# A nanobody against a cyanobacterial response regulator

The binder covers a patch of a Cyanophyceae response regulator formed by the N-terminal tail, the start of the first strand, neighboring loops and the C-terminal helix. The binder is a nanobody, and both chains are numbered sequentially, without an antibody numbering scheme.

Target sequence: MSASPRLQILLIEDNLAEARLLQEILKGSPKENFAFNHVQRLGDALTVLEKGEKFDIILLDLTLPDSQGLNSLPKLQSHPQNLPIIVLTHYQDEELALEAVRQGAQDYLVKRDVSLDILLRSLHYAIQRHCLARELARKIRP

Starting nanobody: QVQLVESGGGLVQPGRSLRLSCAASGYTFPIIIWAWYRQAPGKQRELVASISVFGSTDYADSVKGRFTISRDNGKNTVYLQMNSLKPEDTAVYYCNVFYSDYWGQGTQVTVSS

Modelled complex:
């Protein structure tokens, strides 16, 4: 009956076990719930966004069947929803994830190190920073 | 110092409408989620509706289709349009924001013939 407020997450991850783990970790949140739309390919993510479904944040694995390196990032960033993006990575790909942050991703997380606290902080800060940046850009526009 | 002020409650007959408002002050960053809760006598406080900064909404099943949550980011204000009110909607209504442990006084809604 009593439910916590929901945040809407687009999860782009081709590994089903890793996607399930992230979802199970977030079920432990005491203050809010999360709704996931989970897709395994970049193309599917772009289709979901084109349909107009609204999200609060994107969790993006750079390793996808239909995307190499950082190619997914600009395609997601150019969508009119203009959503914050957190990159999910493994240790061996951390240099690529750092470059994604330099190109505008809000954060990156190393999957093996993710705990509930780390994930919640990253999600909340990414949303707040992105919202502030969008609001500042609107106010500066003549 | 965060303050939340609810308003717009009252005594109305079943089937009528009310519009609740809640204003926040003391915030320096965008509110990620606004939520409306209600607490009827002898019951636990329950979530009624929520809206994210990007416009994503969620509603309790008991109010879906009758209540509409909206927000005005420029005024730091959230609204709850309550249509087709029923006696079971009688409660004190509270707004709250993500990360806030502070609650306002609430606004009483009473639906009675």
């Amino acid at each position: 009956m009593s439910a916590s407020p929901r945040l809407q997450i687009l999860l782009i991850e081709d590994n089903l076990a890793e996607a399930r783990l992230l979802q199970e970790i977030l079920k432990g949140s005491p203050k809010e719930n999360f709704a996931f739309n989970h897709v395994q390919r970049l193309g599917d993510a772009l289709t979901v966004l084109e349909k107009g479904e609204k999200f609060d944040i994107i969790l993006l694995d750079l390793t996808l069947p239909d995307s190499q390196g950082l190619n997914s990032l600009p395609k997601l960033q150019s969508h009119p929803q203009n959503l914050p993006i957190i990159v999910l990575t493994h240790y061996q790909d951390e240099e690529l994830a750092l470059e994604a942050v330099r190109q505008g991703a809000q954060d990156y997380l190393v999957k093996r190190d993710v705990s509930l606290d780390i994930l919640l902080r990253s999600l909340h800060y990414a949303i707040q920073r992105h919202c502030l940046a969008r609001e500042l850009a609107r106010k500066i526009r003549p | 110092q965060v303050q939340l002020v609810e308003s717009g409650g009252g005594l109305v007959q079943p089937g009528r409408s009310l519009r609740l408002s809640c204003a926040a002050s003391g915030y320096t960053f965008p509110i990620i989620i606004w939520a409306w809760y209600r607490q009827a006598p002898g019951k636990q406080r329950e979530l009624v509706a929520s809206i994210s900064v990007f416009g994503s909404t969620d509603y309790a099943d008991s109010v879906k289709g009758r209540f509409t949550i909206s927000r005005d980011n420029g005024k730091n204000t959230v609204y709850l349009q309550m249509n087709s009110l029923k006696p079971e909607d009688t409660a004190v209504y509270y707004c709250n924001v993500f990360y806030s442990d502070y609650w306002g006084q609430g606004t009483q809604v009473t639906v009675s013939s």

All structures and binding effects here are model predictions, and experiments might show otherwise. Each mutant is built on and compared with the template, the best design up to that point.

## CDR1 and CDR2 along the helix

The first mutant carries F54L in CDR2 and ranks worse than the starting design. The binder's F54 lies against target D56, P84, C131 and R134, whereas the leucine mutant cannot be placed reliably. In this template, the broad ring may help settle the loop between the target's helix and nearby loops.

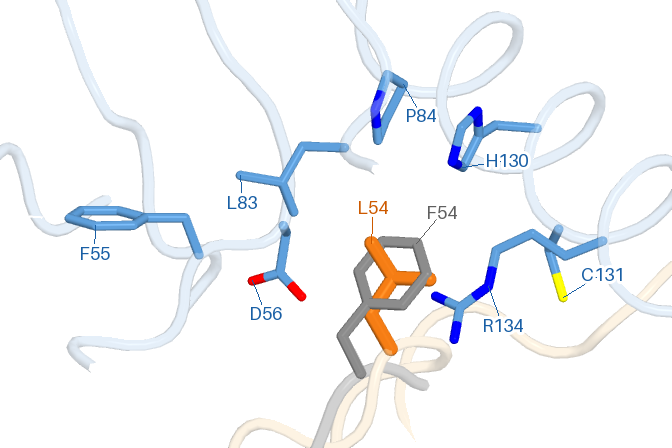
F54L near target D56, P84, C131 and R134, with the old side chain gray, the new one orange and the target blue. These views use one predicted model apiece and draw its polar contacts as dashes; only those that persist from model to model count as bonds in the text.

Combining I32Y in CDR1 with G55D in CDR2 leaves predicted binding about the same. The binder's I32 rests on target I127 and Q128, and tyrosine keeps only I127. Binder position 55 grazes target K54 as either residue, so the added charge finds no salt bridge. Elsewhere, binder Y37 gains a hydrogen bond to the backbone of target A3, while binder L47 loses target S4. Neither change is kept.

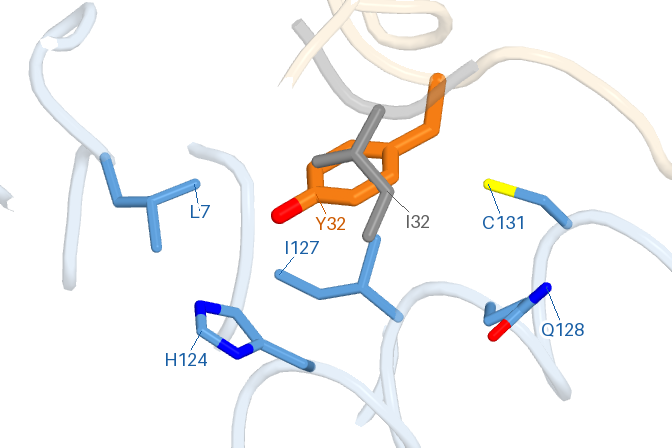
I32Y beside target H124, I127 and Q128.

Paired with F29T, also in CDR1, I32Y is computed to be unfavorable. The binder's F29 covers target Q128 and L132 in the template, but the mutant's position is uncertain. A small, polar threonine probably covers that helix surface poorly, although the tyrosine may share responsibility.

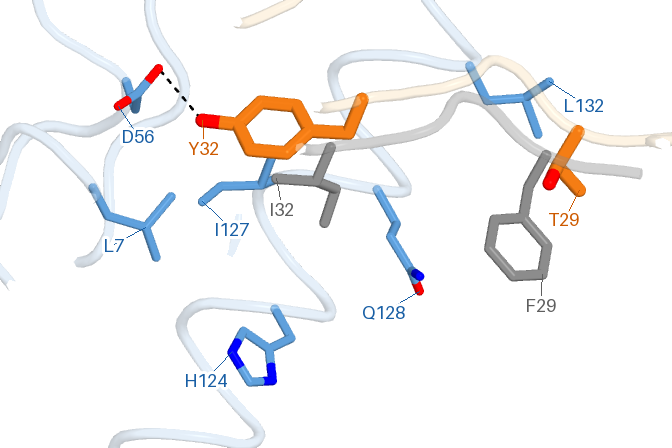
F29T and I32Y near target I127, Q128 and L132.

I32F alone is inferior by the score. The isoleucine's fit against target I127 and Q128 gives way to an unreliable binding geometry. A rigid ring may be awkward here, but since tyrosine is tolerated alongside G55D, size alone cannot be the explanation.

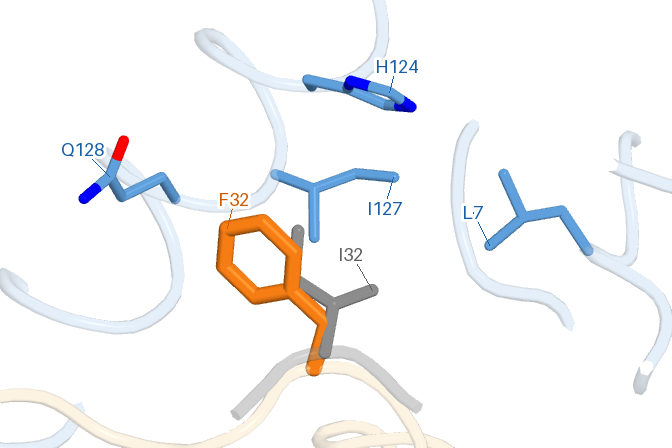
I32F among target L7, H124, I127 and Q128.

## Around the target's D56 and first strand

With S52T and S56N in CDR2, the nanobody is expected to be a stronger binder. Threonine preserves the serine's hydrogen bond to target D56 and adds close contact with that residue and target L7, as suits a hydroxyl with a neighboring methyl group. The binder's S56 only skims the surface, whereas asparagine leans on target K54 and hydrogen bonds to target D56 and the backbone of target F55. The backbone of binder P30 also gains a hydrogen bond to target Q128. Either change could be responsible, and both enter the template.

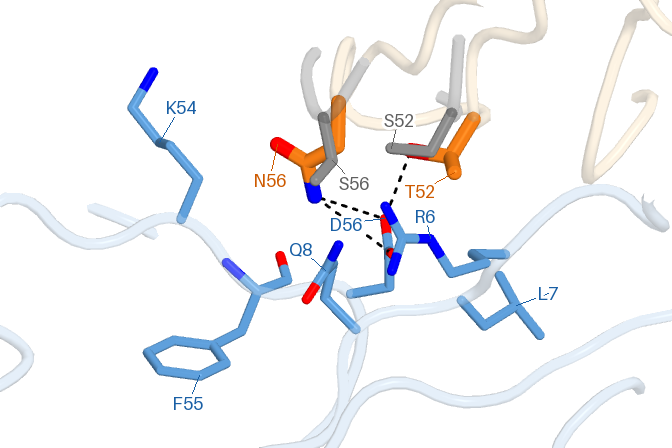
S52T and S56N near target L7, K54, F55 and D56.

F54M makes no appreciable difference to the ranking. In this template, the binder's F54 reaches target D56, P84, I127, H130, C131 and R134, while methionine retains only D56 and P84. The ring's wide reach therefore seems dispensable here, though phenylalanine stays for the next mutant.

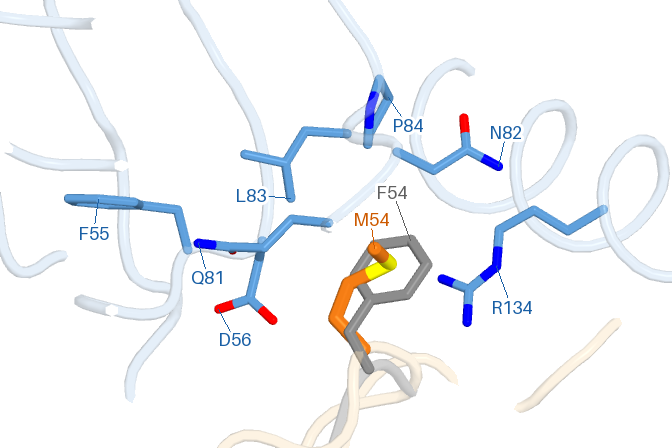
F54M near target D56, P84 and R134.

The mutant with I32L and, in CDR3, F98L also ranks level with the template. Leucine at binder position 32 still meets target L7, H124 and I127 but loses Q128. At binder position 98, leucine keeps target E32 and trades H124 for K31. Binder Y99 gains a hydrogen bond to target E32, and binder F29 loses target Q128. These exchanges may offset one another, and the template is retained.

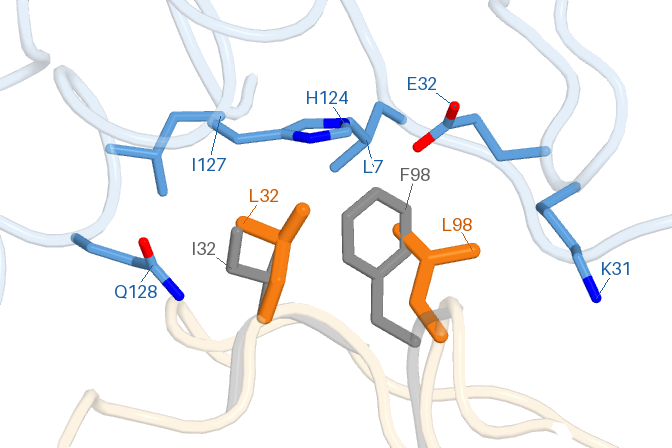
I32L and F98L near target L7, K31, E32, H124 and I127.

For A35L in CDR1 together with T52L, predicted binding is far weaker, and no dependable arrangement of the complex emerges. Leucine cannot make the hydrogen bond from binder T52 to target D56, and would put a nonpolar group beside that charge. The binder's A35 lightly brushes target P5, where a larger residue might cause crowding. The two effects cannot be separated.

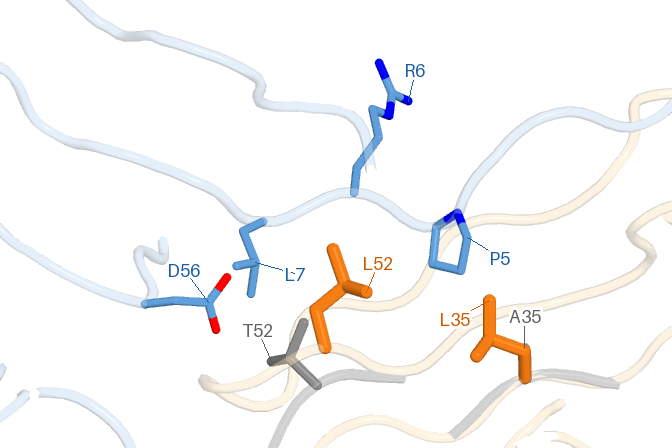
A35L and T52L laid onto the earlier design's pose, near target P5, L7 and D56.

T52S with V53P likewise ranks far worse. In the template, binder T52 contacts target L7 and D56 and binder V53 touches target C131, but the mutant's contacts are unresolved. Serine forms the hydrogen bond to target D56 in the starting design, so suspicion falls more on proline, which restricts the backbone and could distort CDR2. Neither change is tested alone.

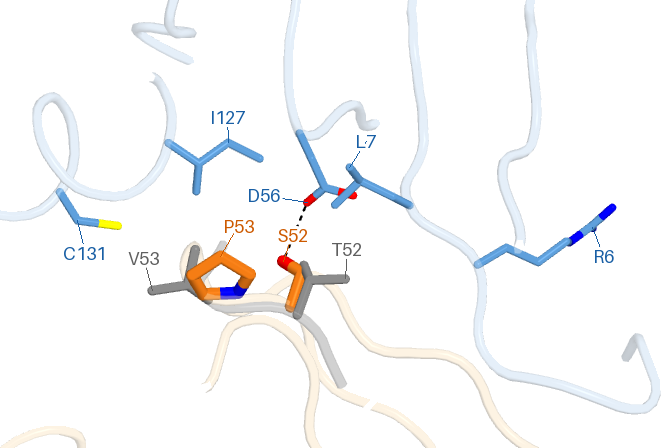
T52S and V53P near target L7, D56 and C131.

## Behind the binding face

W34M, in CDR1, is superior by the score and joins the template. Neither tryptophan nor methionine touches the target consistently, and the only difference in contacts is that binder N56 no longer rests on target K54. The contacts do not explain the gain, which might come from a shift in how the nanobody supports its loops.

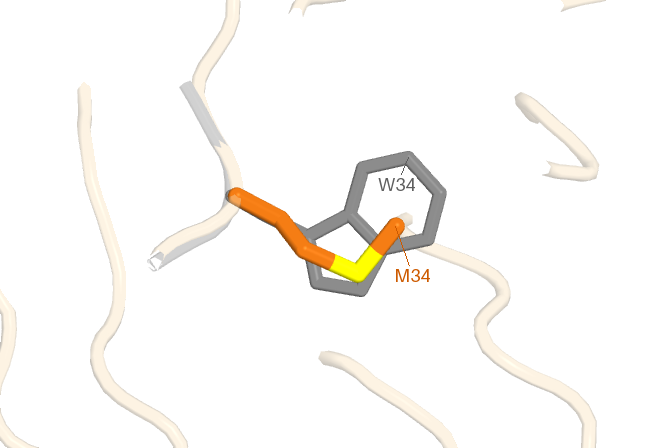
W34M, with no target residue close enough to be drawn.

## The charged rim and the loop tips

The next mutant combines V53A and D58E in CDR2 with Y99S and D101E in CDR3, and its predicted binding is stronger. Alanine at binder position 53 still touches target C131. The longer glutamate at binder position 58 keeps the salt bridge to target R6 and also lies along that side chain, while binder E101 preserves the aspartate's salt bridge to target K31.

Binder Y99 gives up its contact with target K31 and its hydrogen bond to target H124, leaving a serine that only brushes target K31 and E32. Binder N56 regains target K54. A better fit to the arginine is one plausible contribution, but no single change can be credited, and all four are carried forward.

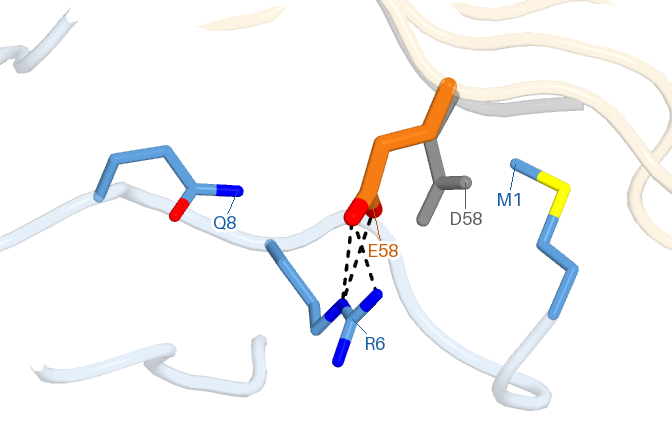
D58E near target M1, R6 and Q8.

P30I in CDR1 with F54L is computed to be favorable, and the pair enters the template. Isoleucine meets target C131 and L132 as proline does, offering a branched hydrophobic side chain and a less constrained backbone. Leucine at binder position 54 keeps target D56 and C131 but gives up P84, I127, H130 and R134, and binder N56 again loses target K54. F54L alone ranks worse in the starting design, so either P30I outweighs its cost or the altered surroundings now suit leucine.

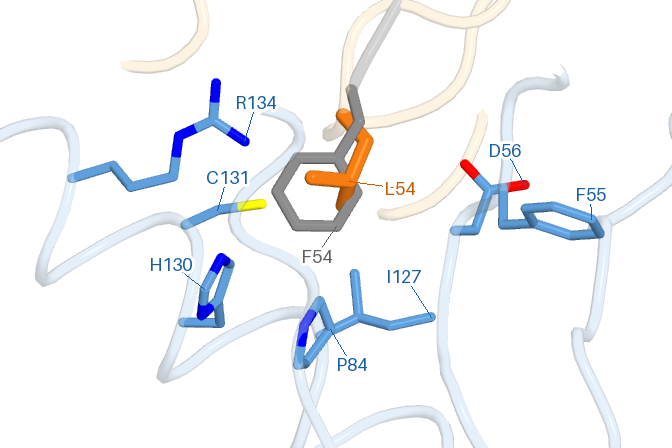
F54L near target D56, P84, H130, C131 and R134.

F29W with L54Y is expected to give a weaker binder. The binder's F29 sits against target Q128, whereas tryptophan makes only glancing contact with target Q128 and L132. Tyrosine recovers the broad footprint of phenylalanine and adds a hydrogen bond to target H130, while binder T52 loses target L7. The bulky tryptophan may fit poorly, or the tyrosine may displace its loop. Evidently a wider footprint at one position does not ensure a better rank.

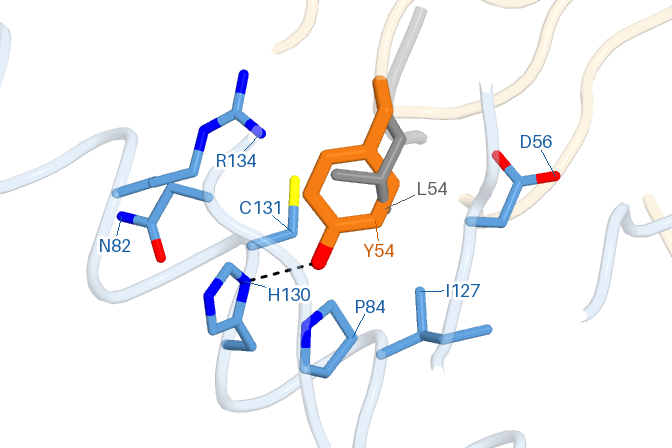
L54Y near target D56, P84, H130, C131 and R134.

F29Y and F98Y together are computed to be roughly neutral and are not adopted. Binder Y29 keeps target Q128, and binder Y98 keeps target E32 but loses H124. Binder T52 also loses target L7. Neither new hydroxyl finds a hydrogen bond on the target, which may explain the lack of benefit.

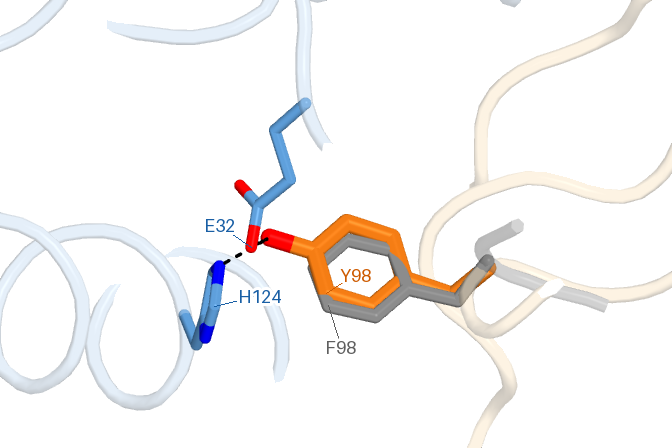
F98Y beside target E32 and H124.

Y59M in CDR2 with S99N leaves the ranking essentially unchanged, so the template stands. Binder position 59 only skims target M1 with either side chain. In this template, binder S99 hydrogen bonds to the backbone of target K31, and asparagine does the same, suggesting that either small polar residue can serve. Binder T52 again loses target L7.

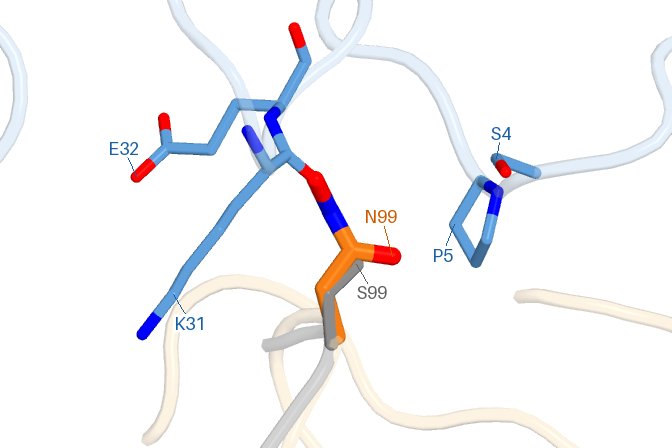
S99N near target K31 and E32.

## The interface as a whole

The best design overall carries P30I, W34M, S52T, V53A, F54L, S56N, D58E, Y99S and D101E. It ranks far better than the start, and its interface is predicted with confidence.

Final nanobody: QVQLVESGGGLVQPGRSLRLSCAASGYTFIIIIMAWYRQAPGKQRELVASITALGNTEYADSVKGRFTISRDNGKNTVYLQMNSLKPEDTAVYYCNVFSSEYWGQGTQVTVSS

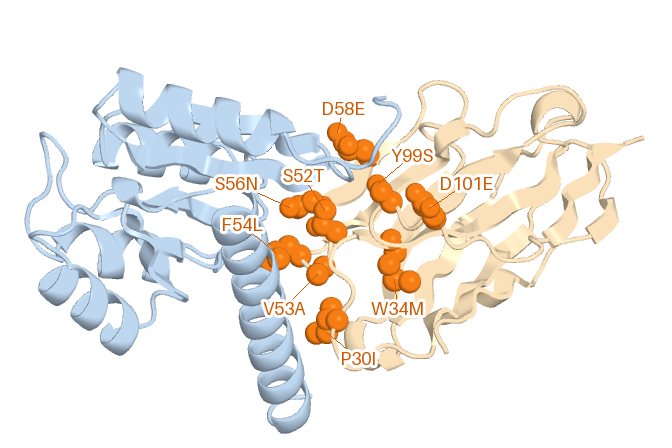
The final complex, with the target pale blue, the binder pale orange and the side chains that differ from the start as orange spheres.

The predictions favor hydrophobic cover for the target's C-terminal helix. Binder F29 meets target Q128, binder I30 covers target C131 and L132, and binder I32 bridges target L7 and the helix. Binder A53 and L54 also touch target C131, with the preference at position 54 apparently depending on the rest of the design. Binder I33, L47 and S50 surround target P5, and binder F98 lies against target E32 and H124.

At the polar sites, the predictions favor short hydrogen-bonding side chains at binder positions 52 and 56 for target D56, an acid at 58 for target R6, and a small polar residue at 99 for the backbone of target K31. Methionine is preferred to tryptophan at binder position 34, despite making no steady target contact.

The predictions argue against phenylalanine at binder position 32. They also caution against threonine or tryptophan at 29, leucine at 35 or 52, proline at 53 and tyrosine at 54, although each of these is seen only in combination with another change.